Engineer: This site on L-fuconolactonase from Bacteroidota mixes aromatic and aliphatic side chains with histidines and many charges. How does a binder cover the greasy parts while satisfying the polar ones?

The target sequence: MLKIDAHQHFWVFDAVKDSWIDDQMLVIKRDFLPADLLPVLQQYGIDGCVAVQASQSDEETMFLLDHAAANPFVKGVVGWVDLKANDLDEKLENYKQYRKLKGFRHILQSEPDERYMLQPAFKKGIAALQKHSYTYDVLIFPQHLGCAAELAGEFSDQKFVVDHLAKPAIKKQETGKWQKDIEALAKHENVWCKVSGMLTEANWTNWKTGDFTPYLDVVFNAFGPSRVMFGSDWPVCLLAGGYHGTMQVVKNYTDKLSAAEQELFWGGNAISFYGL

The starting 94-residue minibinder: MTEKERELLKKGGMKPEYLELIEEIMEKQKELATSKNPEEILIELKDILDDNPLMDEIREIHRELVKNMPKDDPELMKVMKFFTIVLYSAHMLF

Modelled complex:
């Protein structure tokens, strides 16, 4: 049984001098590469990972694919592509040569239009992903959950996974609207959830494992045991307890599940979703 | 922040104290690029973005400004995308 970290990042640190637009700001000012992650995965008995885009460029996609080709433990790549591009079908056809490229993600969190994912040009891109059998990672804040549910309903044959529970404000310990909205999203059978990125939504220096239980209850009940998967969000998790803290929080909850449910969560669902 | 950006936000309903807080966030994000202690700056940014009582209204004003502006102006959309990042991100867009 393979255990998979379904969500982590690699990057080469490049100091962002004067650009605040169109670029992601790096939260950790150093390189994070496969050689840095492998010993961490081995320490926790994790057999492989899915590497997810951090930058929005074709070069980012190729960077991740090059590292996946050189590192067998990198089992899949979630890249970036301009979903609105006129030549998208041609790009997706060319990408088929890279067996480890499993899907794509656009950073919806930074788009000013809260309905960006519902724009006709974006939907045309999702339709192309569906046609070419690529997954889509949904990186959003809670206010976008309504739009995500609408999108998932319109593209019922497209596989979506919501990253990081849609980033509820765990520090505030309020579930109300987020809970209603993510439960509505989870009614769409084509949507999975990555249990990831929770530490950075909590108080970074003072969280306790019990702080996450209400949120985990919601997503495990709403998505069910076949549609939730583990992700570390390494190296971002280093800001709020690292890989160790992530494992502590997740195991505190999941150790109470059945052996079959744990096998699905720790690897089976990621393998099935991404085709690892 | 440029004077044009300031006037744009003021027309959208940003009070002077909101503009001062936005500039504080921007200065901390700029300082982050050169800091030897980026973790401390990120914690400070997160505390402002999560806990400062002005942030909910600032974000609402920004949302209304985006909703009401022309969508066929690429330079304006770049400015609004920049403020979306400033107002919602402590570099946790992953």

Analyst: Substitutions in the binder offer clues. Every structure and outcome here is a computed prediction, plausible but unverified by measurement.

Engineer: Would L to Y at position 42, K to I at 46 and M to W at 80 be expected to raise or lower binding?

Analyst: Lower it sharply, most likely. Binder L42 rests against target V27, W204 and L239, K46 hydrogen-bonds to the target's T200 backbone, and M80 meets target P112. The variant has no reliable placement, so crowding by the larger rings is only a guess.

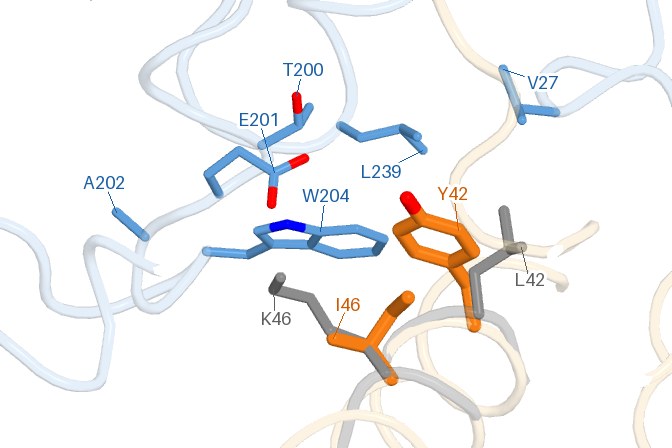
Binder substitutions L to Y at 42 and K to I at 46 overlaid on the earlier pose, old side chains gray and new orange, with target V27, T200, W204 and L239 blue. These views use one predicted model apiece and draw its polar contacts as dashes; the text follows the consensus of the predictions, so the two can differ.

Engineer: Hypothetically, would K to E at position 30, F to Y at 82 and M to A at 92 make predicted binding worse or better?

Analyst: Much worse, in the prediction. Binder F82 lies against target W20, while K30 and M92 make little contact. Those contacts don't explain so large a drop, and the new arrangement is uncertain.

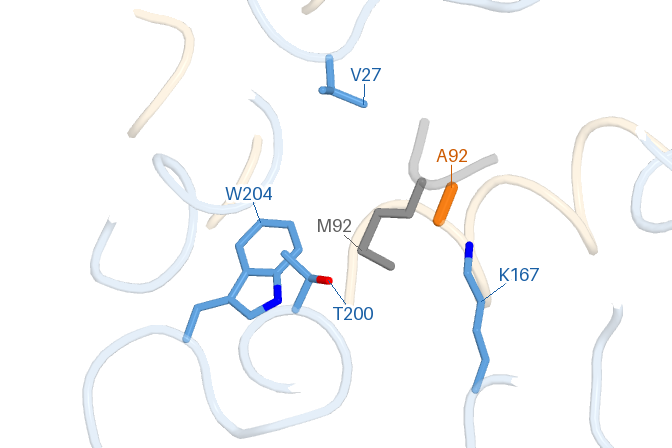
M to A at 92, overlaid on the earlier pose, with target K167, T200 and W204.

Engineer: Are D to N at position 50, A to L at 90 and F to Q at 94 expected to increase affinity?

Analyst: No; a large decrease is expected, with no dependable pose. The binder's terminal F94 nestles among target H9, W11, L26 and A54, and D50 touches target K171. Losing the ring or the complementary charge may contribute.

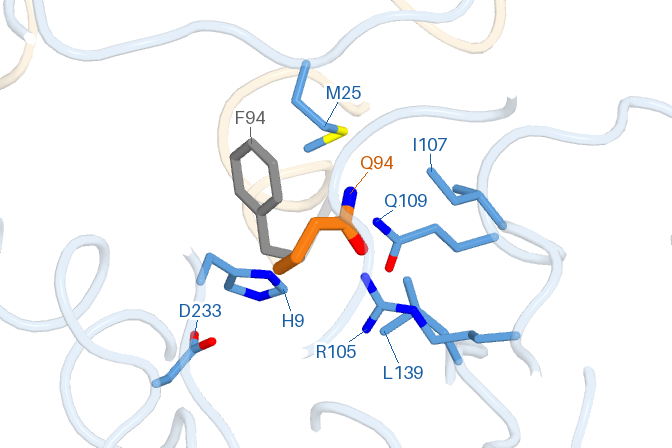
F to Q at 94, with target H9, M25, R105 and I107.

Engineer: Would K to F at position 46, D to W at 47 and V to F at 66 be predicted to raise or lower binding?

Analyst: Lower it, most likely. Tryptophan cannot replace binder D47's salt bridge to target K171, and phenylalanine may fit target P112 less well than V66 does. The new contacts are unresolved.

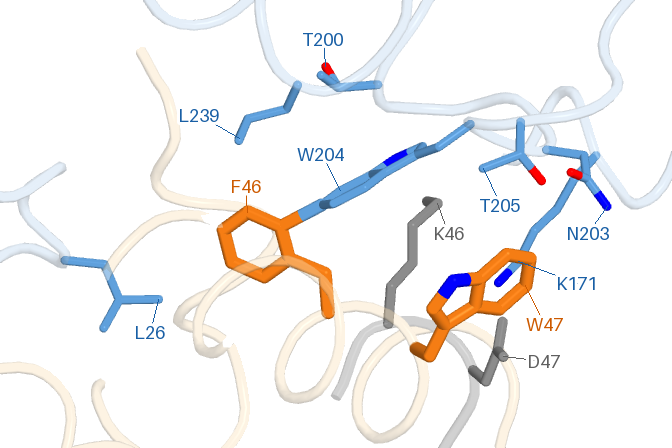
K to F at 46 and D to W at 47, with target K171, T200 and W204.

Engineer: Would Q to M at position 29, A to R at 33 and L to E at 54 make predicted binding worse or better?

Analyst: Much better, as modelled, and this becomes the working design. Binder R33 keeps the backbone hydrogen bond to target K29 and adds a salt bridge to target D23. M29 loses glutamine's contact with target M25, E54 has no steady partner, and binder K71 now meets target D113. The new charge pair is a plausible cause, though not isolated.

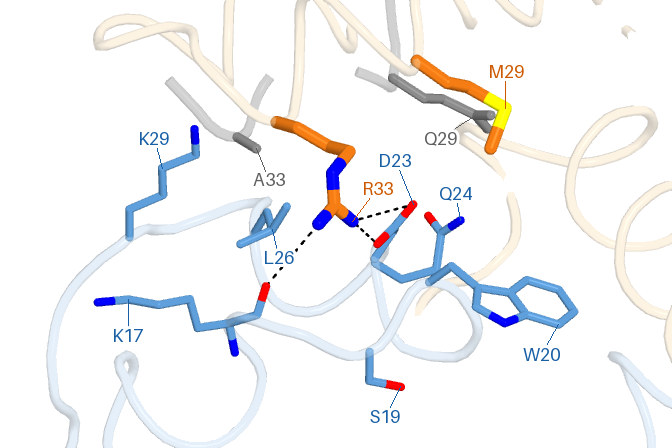
A to R at 33 and Q to M at 29, with target W20, D23 and K29.

Engineer: Are R to M at position 63, M to L at 77 and F to E at 94 predicted to increase affinity?

Analyst: No; a steep decrease is expected, with placement uncertain. Methionine cannot keep binder R63's salt bridge to target E114, and glutamate brings charge where F94 touches target M25, A54 and I107, probably a poor match.

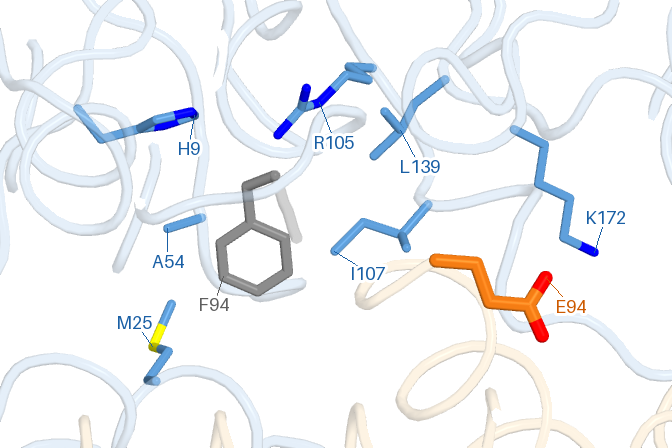
F to E at 94, overlaid on the earlier pose, with target H9, M25, A54 and I107.

Engineer: Would K to Y at position 46, S to Y at 89 and H to Q at 91 be expected to raise or lower binding?

Analyst: Lower it greatly, most likely. Binder Y46 hydrogen-bonds to target K171, Y89 only grazes the surface, and Q91 keeps histidine's contacts. However, binder D47, I43 and Y88 lose their links to target K171, W204 and Q143, respectively, which may outweigh the gains.

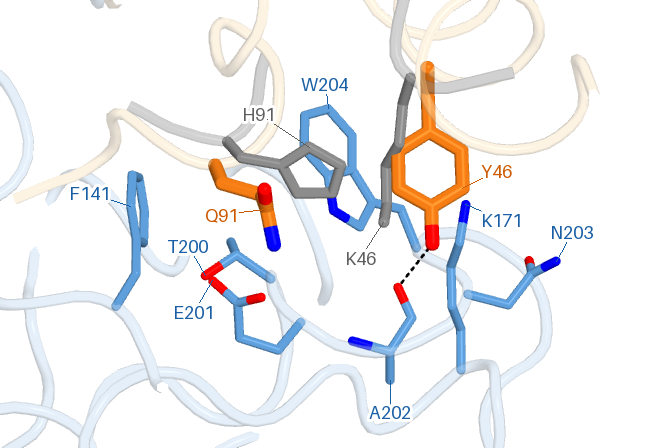
K to Y at 46 and H to Q at 91, with target F141, K171, A202 and W204.

Engineer: Is modelled binding worse or better with R to K at position 33, F to E at 82 and M to L at 92?

Analyst: Predicted to be worse. Binder K33 stays positive but loses the salt bridge to target D23, perhaps through shorter reach, and E82 leaves target W20. New backbone hydrogen bonds from L92 to target Q24 and Q109 apparently don't compensate.

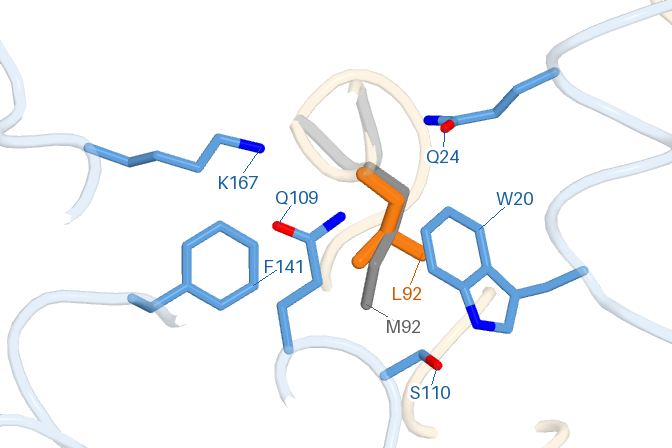
M to L at 92, with target Q24, Q109, S110 and F141.

Engineer: Are R to K at position 63, M to F at 77 and M to E at 92 expected to increase affinity?

Analyst: No; a large decrease is expected, without a trustworthy pose. In the working design, M92 lies against target Q109, S110 and F141, where burying a carboxylate could be costly. Binder K63 may also pair less well with target E114.

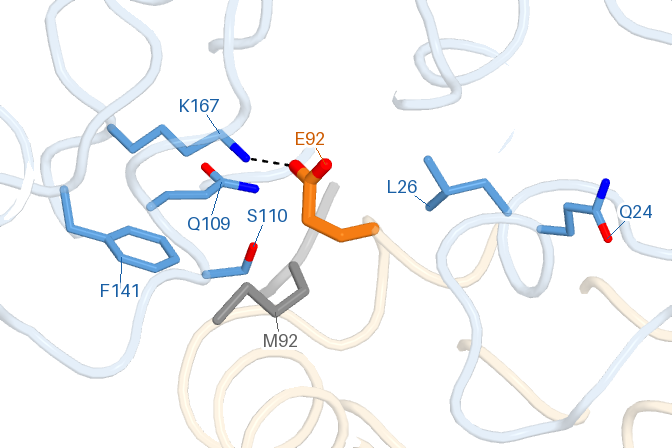
M to E at 92, with target Q109, S110 and F141.

Engineer: Would L to N at position 49, P to E at 74 and F to K at 82 be predicted to raise or lower binding?

Analyst: Raise it, most likely, and all three enter the working design. Binder K82 still touches target W20, plausibly because lysine's chain and charge suit an aromatic face. N49 and E74 have no steady target contact. Elsewhere, binder I85 and V86 gain packing against target S110 and W20, and H91 hydrogen-bonds to target E201. No single substitution can take the credit.

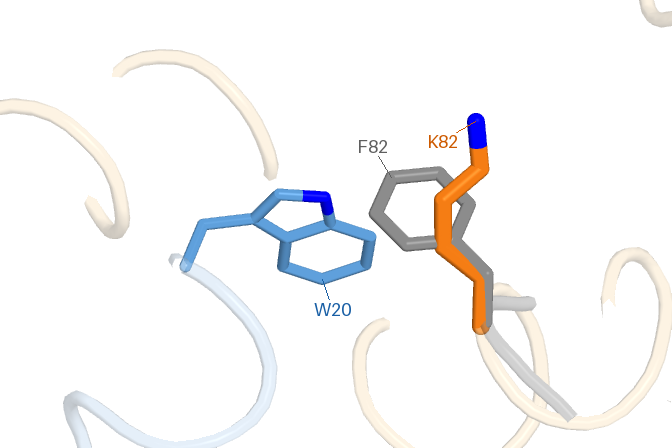
F to K at 82, with target W20.

Engineer: Would T to F at position 84, Y to H at 88 and H to E at 91 make computed binding worse or better?

Analyst: Far worse, by prediction. Binder Y88 and H91 both touch target F141 and hydrogen-bond to target Q143 and E201, respectively. Glutamate might repel E201, but the variant's geometry is unclear.

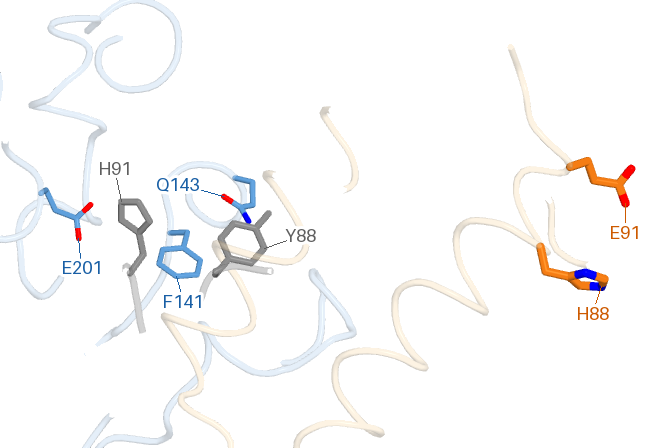
H to E at 91 and Y to H at 88, overlaid on the earlier pose, with target F141, Q143 and E201.

Engineer: Are K to R at position 71, T to Q at 84 and H to K at 91 predicted to increase affinity?

Analyst: No; expect a large decrease. No clear pose emerges, but glutamine may be too long where binder T84 meets target S110, and K91 offers target F141 no ring.

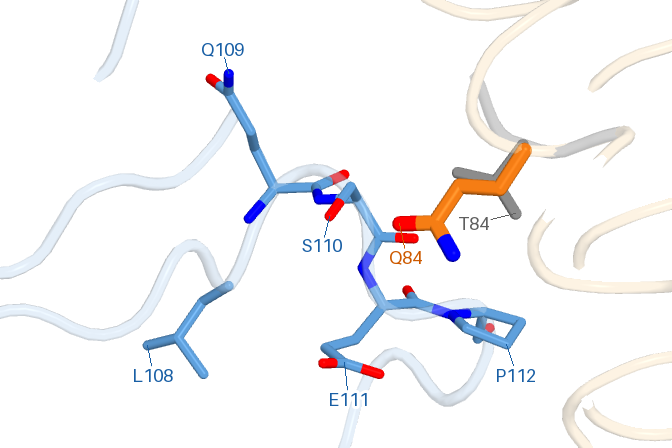
T to Q at 84, overlaid on the earlier pose, with target Q109, S110 and P112.

Engineer: Would K to W at position 46, D to E at 47 and M to V at 92 be expected to raise or lower binding?

Analyst: Lower it, most likely. Binder W46 still meets target W204 but loses lysine's hydrogen bonds to the target backbone at T200 and A202. E47 loses the salt bridge to target K171 despite keeping its charge, and the smaller V92 covers less of the target.

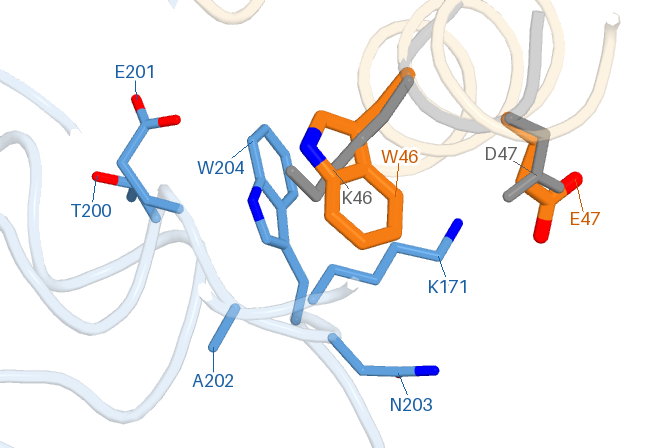
K to W at 46 and D to E at 47, with target K171, T200, A202 and W204.

Engineer: Is predicted binding worse or better with R to Q at position 33, K to E at 82 and M to L at 92?

Analyst: Worse, as computed. The binder's neutral Q33 forfeits the salt bridge to target D23, E82 shifts from target W20 to I21, and L92 no longer reaches target Q24. Any of these could matter.

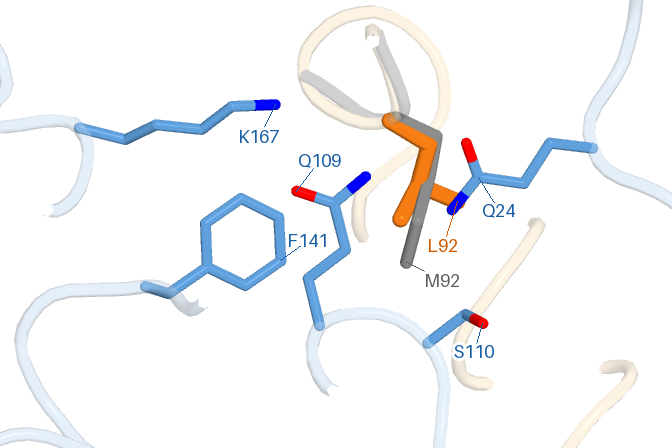
M to L at 92, with target Q24, Q109, S110 and F141.

Engineer: Are R to Q at position 33, H to F at 91 and L to N at 93 expected to increase affinity?

Analyst: No; a large decrease is expected. The bridge to target D23 disappears again, and binder F91 loses target F141, K167 and E201. N93 gains hydrogen bonds but abandons target V236 and L239, suggesting that nonpolar packing matters more there.

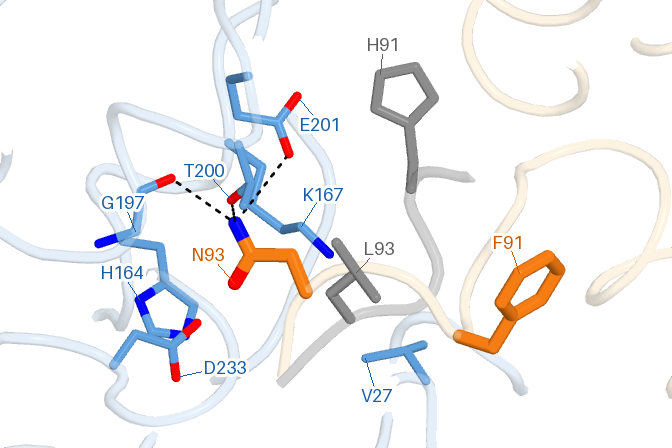
L to N at 93 and H to F at 91, with target H164, K167, G197, T200 and E201.

Engineer: Which design comes out best overall?

Analyst: The working design carrying M29, R33, N49, E54, E74 and K82, predicted to bind far better than the start.

Its sequence: MTEKERELLKKGGMKPEYLELIEEIMEKMKELRTSKNPEEILIELKDINDDNPEMDEIREIHRELVKNMPKDDEELMKVMKKFTIVLYSAHMLF

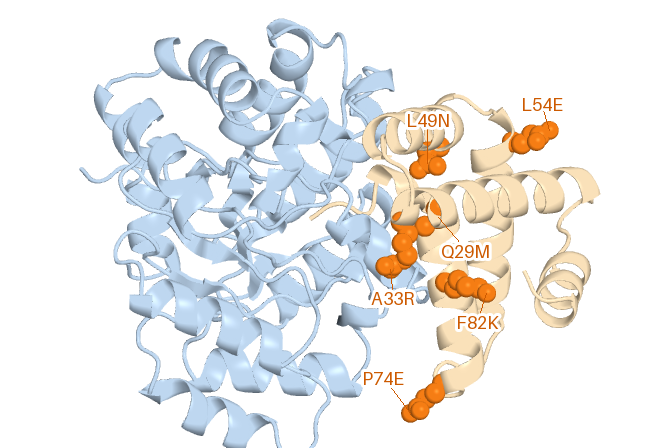
The final complex, target pale blue and binder pale orange, with side chains that differ from the start as orange spheres.

Engineer: What does this target want from a binder?

Analyst: The predictions favor a nonpolar binder tail, M92, L93 and F94, with the last two also making backbone hydrogen bonds. They favor polar rings at binder 88 and 91 beside target F141, and aliphatic side chains at 42 and 43 against target W204, where binder K46 also bonds to nearby backbone. Binder K82 suits target W20. Around these sit charge pairs: binder R33, R63 and K81 with target D23, E114 and E111, and binder D47 and D51 with target K171.

They disfavor aromatics at binder 46, glutamate at 82, polar replacements in the tail, and even charge-preserving swaps at 33, 47 and 63. Because the substitutions come in groups, each individual preference remains an inference.